The binder, a nanobody, covered a surface made of short helices, neighbouring loops and strands on a DUF4177 domain-containing protein from Acidobacteriota.

Target sequence: MQFEYLVCQTQYSRVTFANGEWQGSVPLNAGDSQAALDSCPQVWDYLNQAGRAGWQLITAAHATITNEGQTSQVSYQLFLRRERMSDTSF

Starting nanobody: QVQLQESGGGLVQPGGSLRLSCAASGSTFSDPRHGWYRQPPGKQREWVATIYPFTPPLYADSVKGRFAISRDNAKNTVYLQMNDLKPEDTAVYYCNAKGIIGRSWGQGTQVTVSS

Here is the predicted structure of the unmutated complex.
């Protein structure tokens, strides 16, 4: 049995990166970081979509980000896996 | 894998309307996100609208209230209704589809808004 893995980053309730790929419809370099964040899928919607595509959430790890003595930001890494479609015998 | 074909572009007068279609064929993503983008002459491609499987669509500020994105799952087709068109809406319009892994782009359709 073989697995493939998906590692996502979140910020607040949004999935921002998946395997290093930006998930927002608005590009990061568009000059409006709030609009970029708001264009990312919400975690619930992302996980349900992933589940329908065969991905299973394995675990989440969170971290608190301190920004120059300002408000801490909460982010998560989400670790997902799915069986490969060509799993034939192992 | 997924092939996307845009249609519905053309020449229209300011204030007019057009509806773009993005038809998917071949294999499809499970519950994809769809987006419309446009590339004005001499400029970088810019985001226009996104439709999600389960949340309300999002729009760029420049098109809010004038454009509406929608989806017909039975036809595997995404639409962009463009009303009150302005000369600055002139661009090649591209659609895309994105799954959890993978993304496809269409070839584009020209929209020209001119007197």
């Amino acid at each position: 049995m073989q697995f493939e893995y998906l590692v996502c980053q979140t910020q607040y309730s949004r999935v921002t990166f998946a395997n290093g790929e930006w998930q927002g419809s608005v590009p990061l370099n568009a000059g409006d970081s709030q609009a970029a964040l708001d264009s990312c899928p919400q975690v619930w919607d992302y996980l349900n979509q992933a589940g329908r595509a065969g991905w299973q959430l394995i675990t989440a790890a969170h971290a608190t980000i301190t920004n120059e003595g300002q408000t801490s930001q909460v982010s998560y890494q989400l670790f997902l896996r799915r069986e490969r479609m060509s799993d034939t015998s192992f | 894998q997924v092939q996307l074909q845009e249609s519905g572009g053309g020449l229209v007068q300011p204030g007019g309307s057009l509806r773009l279609s993005c038809a998917a064929s071949g294999s499809t993503f499970s519950d994809p996100r769809h987006g419309w983008y446009r590339q004005p002459p001499g400029k970088q491609r810019e985001w226009v609208a996104t439709i999600y499987p389960f949340t309300p669509p999002l729009y760029a500020d420049s098109v809010k209230g004038r454009f509406a994105i929608s989806r017909d799952n039975a036809k595997n087709t995404v639409y962009l209704q463009m009303n009150d068109l302005k000369p600055e809406d002139t661009a090649v319009y591209y659609c895309n589809a994105k799954g959890i892994i993978g993304r496809s782009w269409g070839q584009g359709t020209q929209v020209t808004v001119s007197s």

Residues are numbered sequentially along each chain, without an antibody numbering scheme. All structures, and every verdict on whether binding rose, fell or held, came from computation rather than measurement. Each step was compared with the reference, the best design up to that point.

## Step 1: position 52

Y to H at position 52, in CDR2, left predicted binding about the same. The tyrosine had hydrogen-bonded to the backbone of target S39 and rested against P41, whereas histidine only grazed target S25 and S39. The contacts did not explain why this cost so little. The starting design remained the reference.

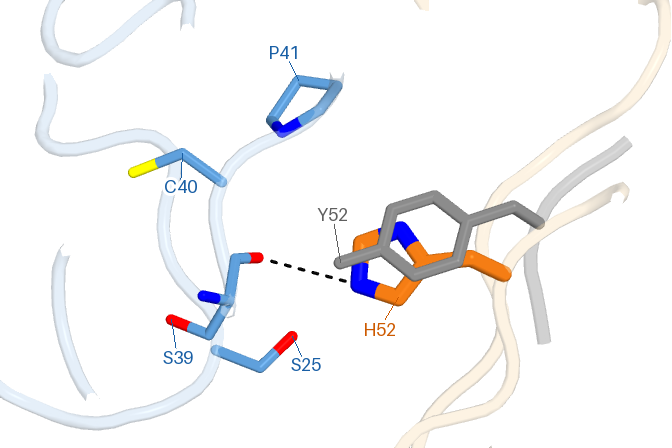
Y to H at position 52 near target S25, S39 and P41, with the old side chain gray, the new one orange and target residues blue. These views use one predicted model apiece and draw its polar contacts as dashes; the text follows the consensus of the predictions, so the two can differ.

## Step 2: positions 98, 100 and 101

Three CDR3 mutations, K to N at position 98, I to V at 100 and I to G at 101, gave a large predicted loss. In the reference, K98 formed a salt bridge with target E21, I100 nestled among target Y46, Q49, A50 and W55, and I101 also lay against W55. The variant could not be placed reliably. Losing both charge and hydrophobic bulk was a plausible cause.

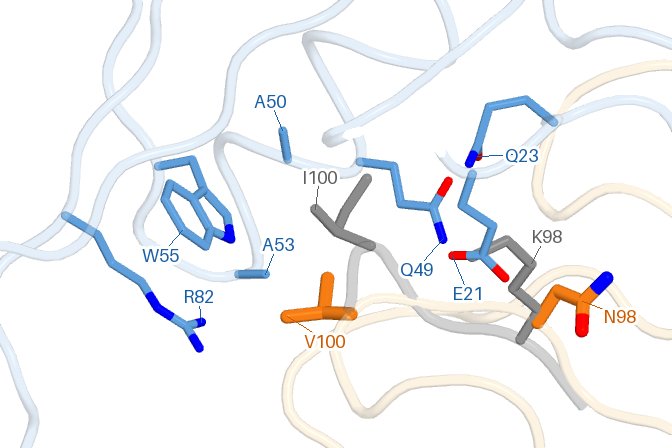
I to V at 100 and K to N at 98, overlaid on the earlier pose near target E21, Q49 and W55.

## Step 3: position 31

D to Y at position 31, in CDR1, made a poorer predicted binder. The aspartate had formed a salt bridge with target R52 and a backbone hydrogen bond to Q49. No dependable pose emerged with tyrosine, which lacks the charge to pair with that arginine.

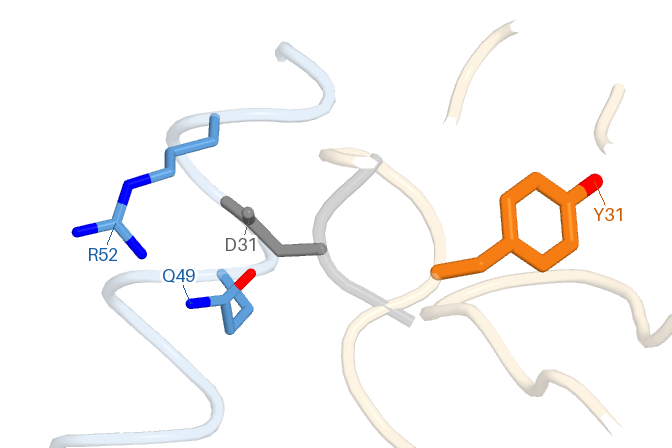
D to Y at position 31, beside target Q49 and R52.

## Step 4: position 99

G to S at position 99 caused a large predicted loss and left the pose uncertain. The glycine had only brushed target Q49, so contacts offered little explanation. CDR3 may have needed a backbone shape or tight clearance that glycine allows.

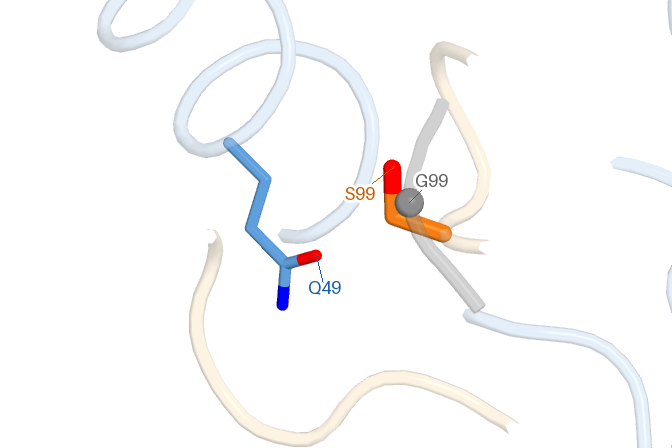
G to S at position 99, beside target Q49.

## Step 5: positions 56, 98 and 101

With P to R at position 56, K to N at 98 and I to G at 101, the nanobody was a far poorer predicted binder. Its P56, in CDR2, had made no lasting contact, while K98 and I101 had engaged target E21 and W55. No trustworthy pose was found. The two mutations shared with step 2 were the likelier culprits.

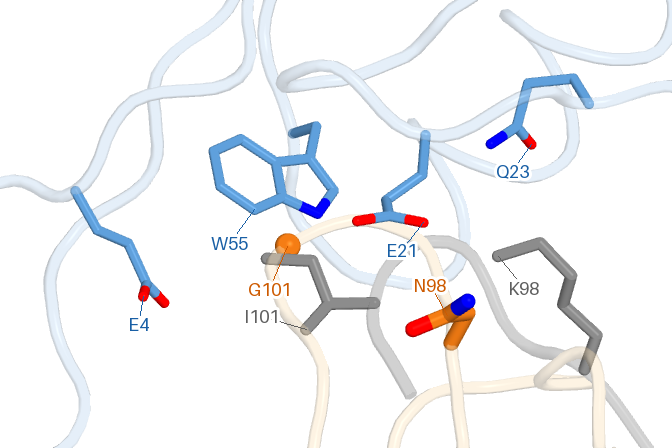
I to G at 101 and K to N at 98, near target E21, Q23 and W55.

## Step 6: positions 32, 58 and 98

P to F at position 32, L to F at 58 and K to N at 98 produced a large predicted loss, with no reliable placement. The binder's P32 had skimmed target Q49, and L58 had leaned on target S39. Asparagine at 98 had now appeared in three large losses, though never alone.

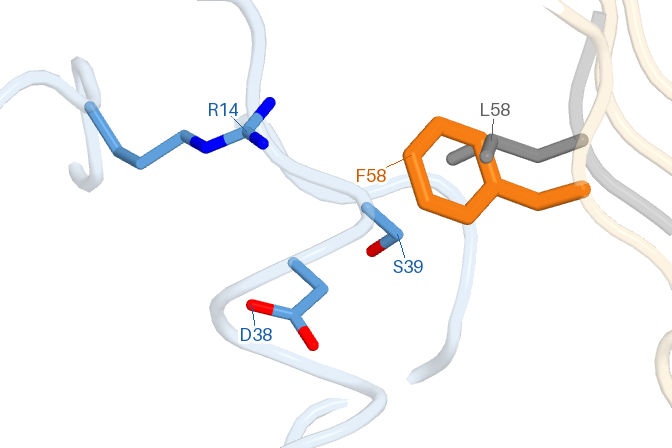
L to F at position 58, near target R14, D38 and S39.

## Step 7: positions 33, 100 and 101

A far poorer predicted binder came from R to S at position 33, I to H at 100 and I to F at 101. R33, in CDR1, had hydrogen-bonded to target Q23, and both isoleucines had covered target W55. The new pose was uncertain. Rigid rings may have fitted that patch badly, but the loss of arginine could also have contributed.

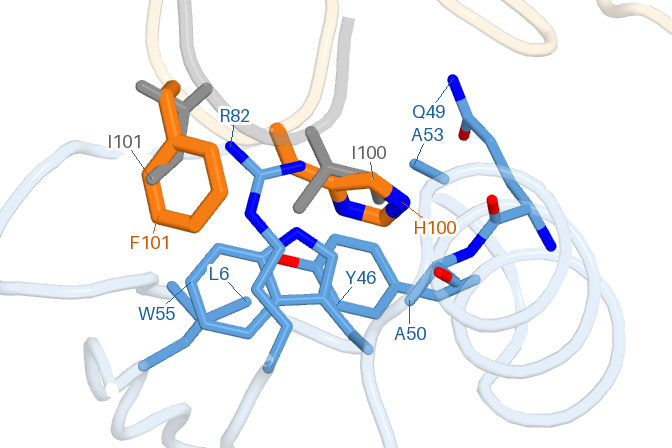
I to H at 100 and I to F at 101, overlaid on the earlier pose near target Y46, A50 and W55.

## Step 8: positions 30, 33 and 58

S to F at position 30, R to L at 33 and L to I at 58 were together neutral for predicted binding. F30 touched target A53 as serine had, L33 gave up the hydrogen bonds to target Q23, and I58 barely reached target S25 and S39. Binder K98 switched from target E21 to Q23, perhaps compensating for the missing arginine. The reference stayed unchanged.

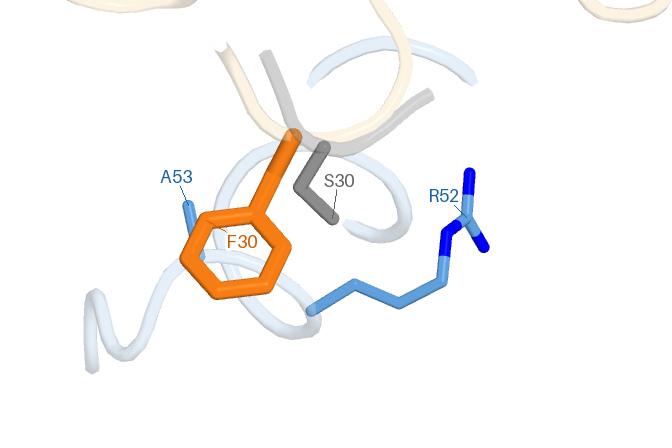
S to F at position 30, beside target R52 and A53.

## Step 9: positions 31, 98 and 100

D to I at position 31, K to V at 98 and I to F at 100 brought a predicted loss. They removed the charges that had paired with target R52 and E21 and put a larger side chain where I100 had met target W55. Without a credible pose, these effects could not be separated.

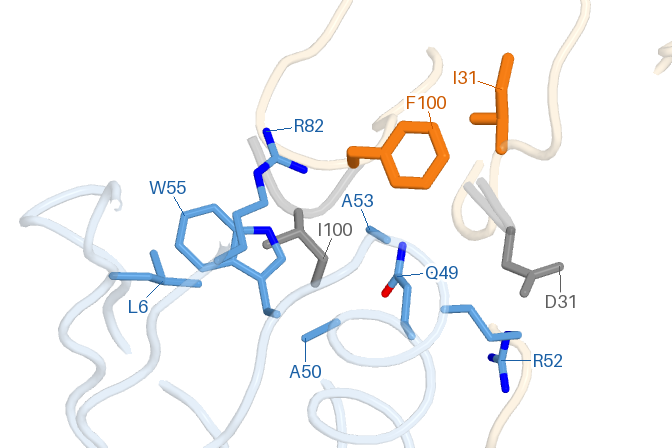
I to F at 100 and D to I at 31, overlaid on the earlier pose near target Q49, R52 and W55.

## Step 10: positions 32, 56 and 58

P to F at position 32, P to R at 56 and L to F at 58 gave a large predicted gain. Where leucine had rested on target S39, F58 spread across target S25, V26 and S39. Neither F32 nor R56 held a steady contact. The pose shifted, bringing framework W47 onto target P27 and A30 and pulling binder S30 off target A53.

The broader aromatic surface may have helped, as may freeing the loops from proline, but no mutation was tested alone. Step 6 had carried both phenylalanines, so the difference lay in keeping K98, adding R56, or both. This variant became the reference.

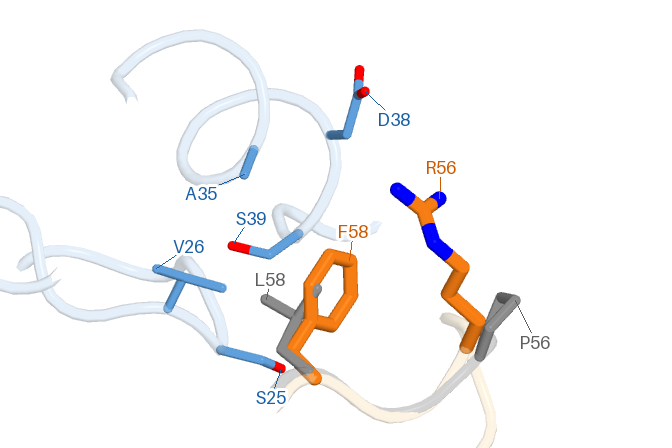
L to F at 58 and P to R at 56 near target S25, V26 and S39, with the old binder overlaid on the new pose.

## Step 11: position 29

F to S at position 29, in CDR1, made a better predicted binder. Neither residue kept contact with the target, so any benefit was presumably indirect, perhaps through loop shape. The mutation was carried into the reference.

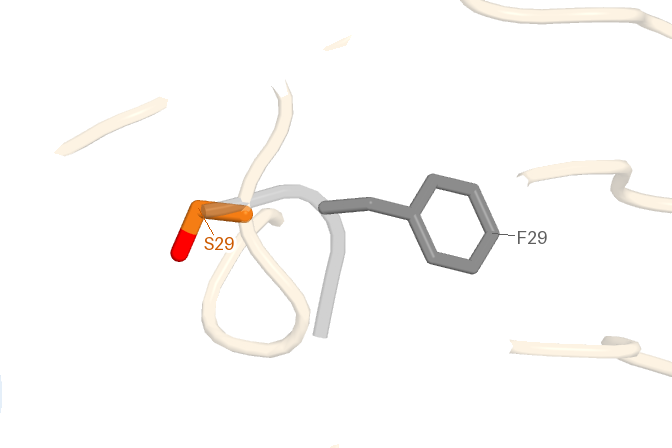
F to S at position 29, with no target residue close enough to be drawn.

## Step 12: positions 31, 54 and 104

A large predicted loss followed D to R at position 31, F to L at 54 and S to G at 104. Binder D31 had paired with target R52, F54 had lain against target D45 and Q49, and S104 had grazed target F90. The variant had no dependable pose. Repulsion between the new arginine and target R52 was one plausible contributor.

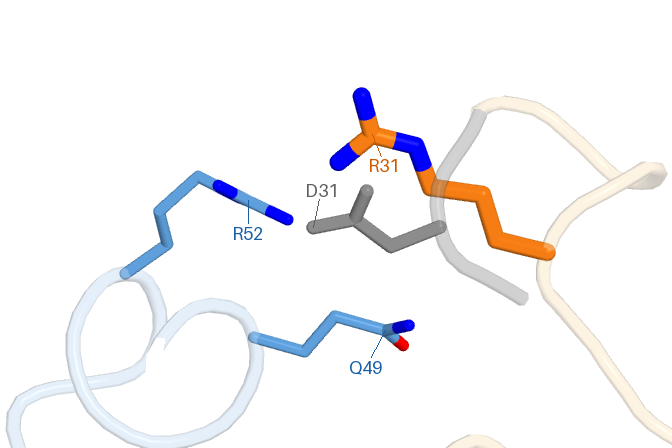
D to R at position 31, beside target Q49 and R52.

## Step 13: position 103

R to K at position 103, in CDR3, made no appreciable difference to predicted binding. Lysine preserved the salt bridge with target E21, suggesting that either positive side chain could serve. The reference kept arginine.

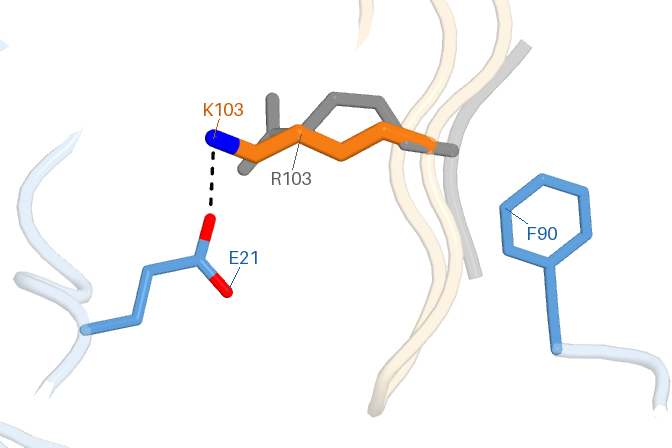
R to K at position 103, near target E21 and F90.

## Step 14: position 58

F to N at position 58 resulted in a predicted loss. Asparagine hydrogen-bonded to target S25 and still touched V26, but lost the ring's contact with S39. Nearby, binder Y52 let go of target P41 and lost its hydrogen bond to Q49. Broad packing seemed more valuable here than a new polar contact.

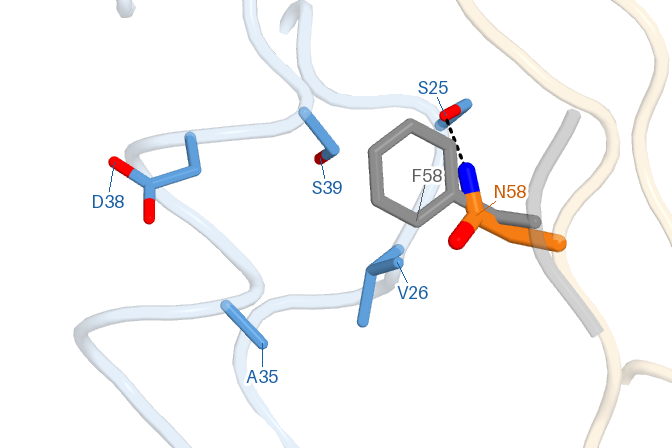
F to N at position 58, near target S25, V26 and S39.

## Step 15: positions 31, 52 and 55

D to I at position 31, Y to P at 52 and T to G at 55 yielded a poorer predicted binder. I31 kept the backbone hydrogen bond to target Q49 and reached F90, but could not form the salt bridge with R52. P52 lost the tyrosine's hold on target P41 and Q49, and G55 lost the threonine's contact with target S39. New packing by binder F32 on target P41, Y46 and Q49 apparently did not compensate.

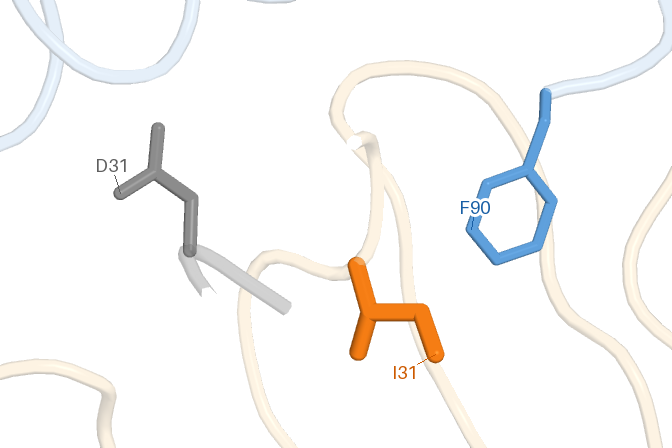
D to I at position 31 near target F90, with the old binder overlaid on the new pose.

## Step 16: positions 33, 103 and 104

R to G at position 33, R to Q at 103 and S to D at 104 led to a large predicted loss. None of the new residues held a contact, ending R33's hydrogen bonds to the backbone of target Q23 and G24 and R103's salt bridge with target E21. The pose moved, and binder D31 parted from target R52. The more negative CDR3 probably suited the acidic E21 poorly.

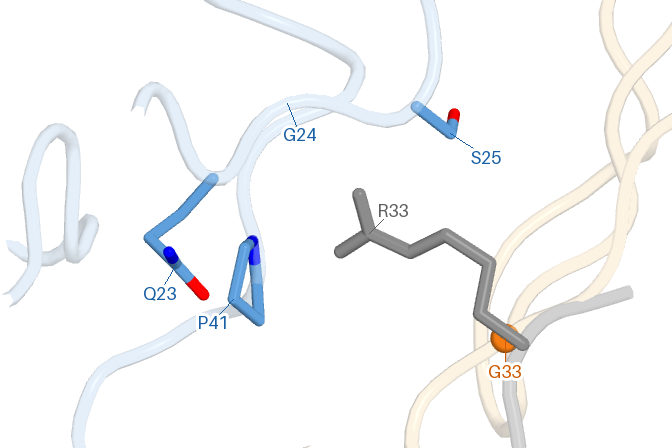
R to G at position 33, near target Q23, G24 and S25.

## What the target favored

The best design came from step 11 and carried S29, F32, R56 and F58. It was a far better predicted binder than the start, with a confidently modelled interface.

Final nanobody: QVQLQESGGGLVQPGGSLRLSCAASGSTSSDFRHGWYRQPPGKQREWVATIYPFTRPFYADSVKGRFAISRDNAKNTVYLQMNDLKPEDTAVYYCNAKGIIGRSWGQGTQVTVSS

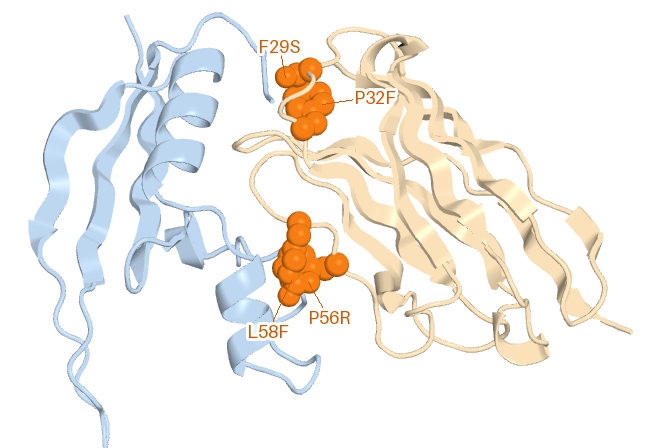
The final complex, with the target pale blue, the binder pale orange and side chains that differ from the start as orange spheres.

The predictions favored aliphatic side chains at binder positions 100 and 101 over the target patch around W55, and an aromatic ring at 58 across target V26 and S39. Binder W47 added packing on target V26 and P27, while Y52 and F54 met target Q49. They also favored aspartate at 31 opposite target R52, arginine or lysine at 103 opposite E21, and lysine at 98 near E21 and Q23. Binder R33 bonded to the loop at target Q23, although leucine was tolerated there in one combination. Away from the contacts, serine was preferred to phenylalanine at 29.

The predictions argued against replacing binder D31 or G99, or putting asparagine at 58. Removing positive charge from CDR3 or resizing its isoleucines also fared badly, though those mutations were only tested in combination.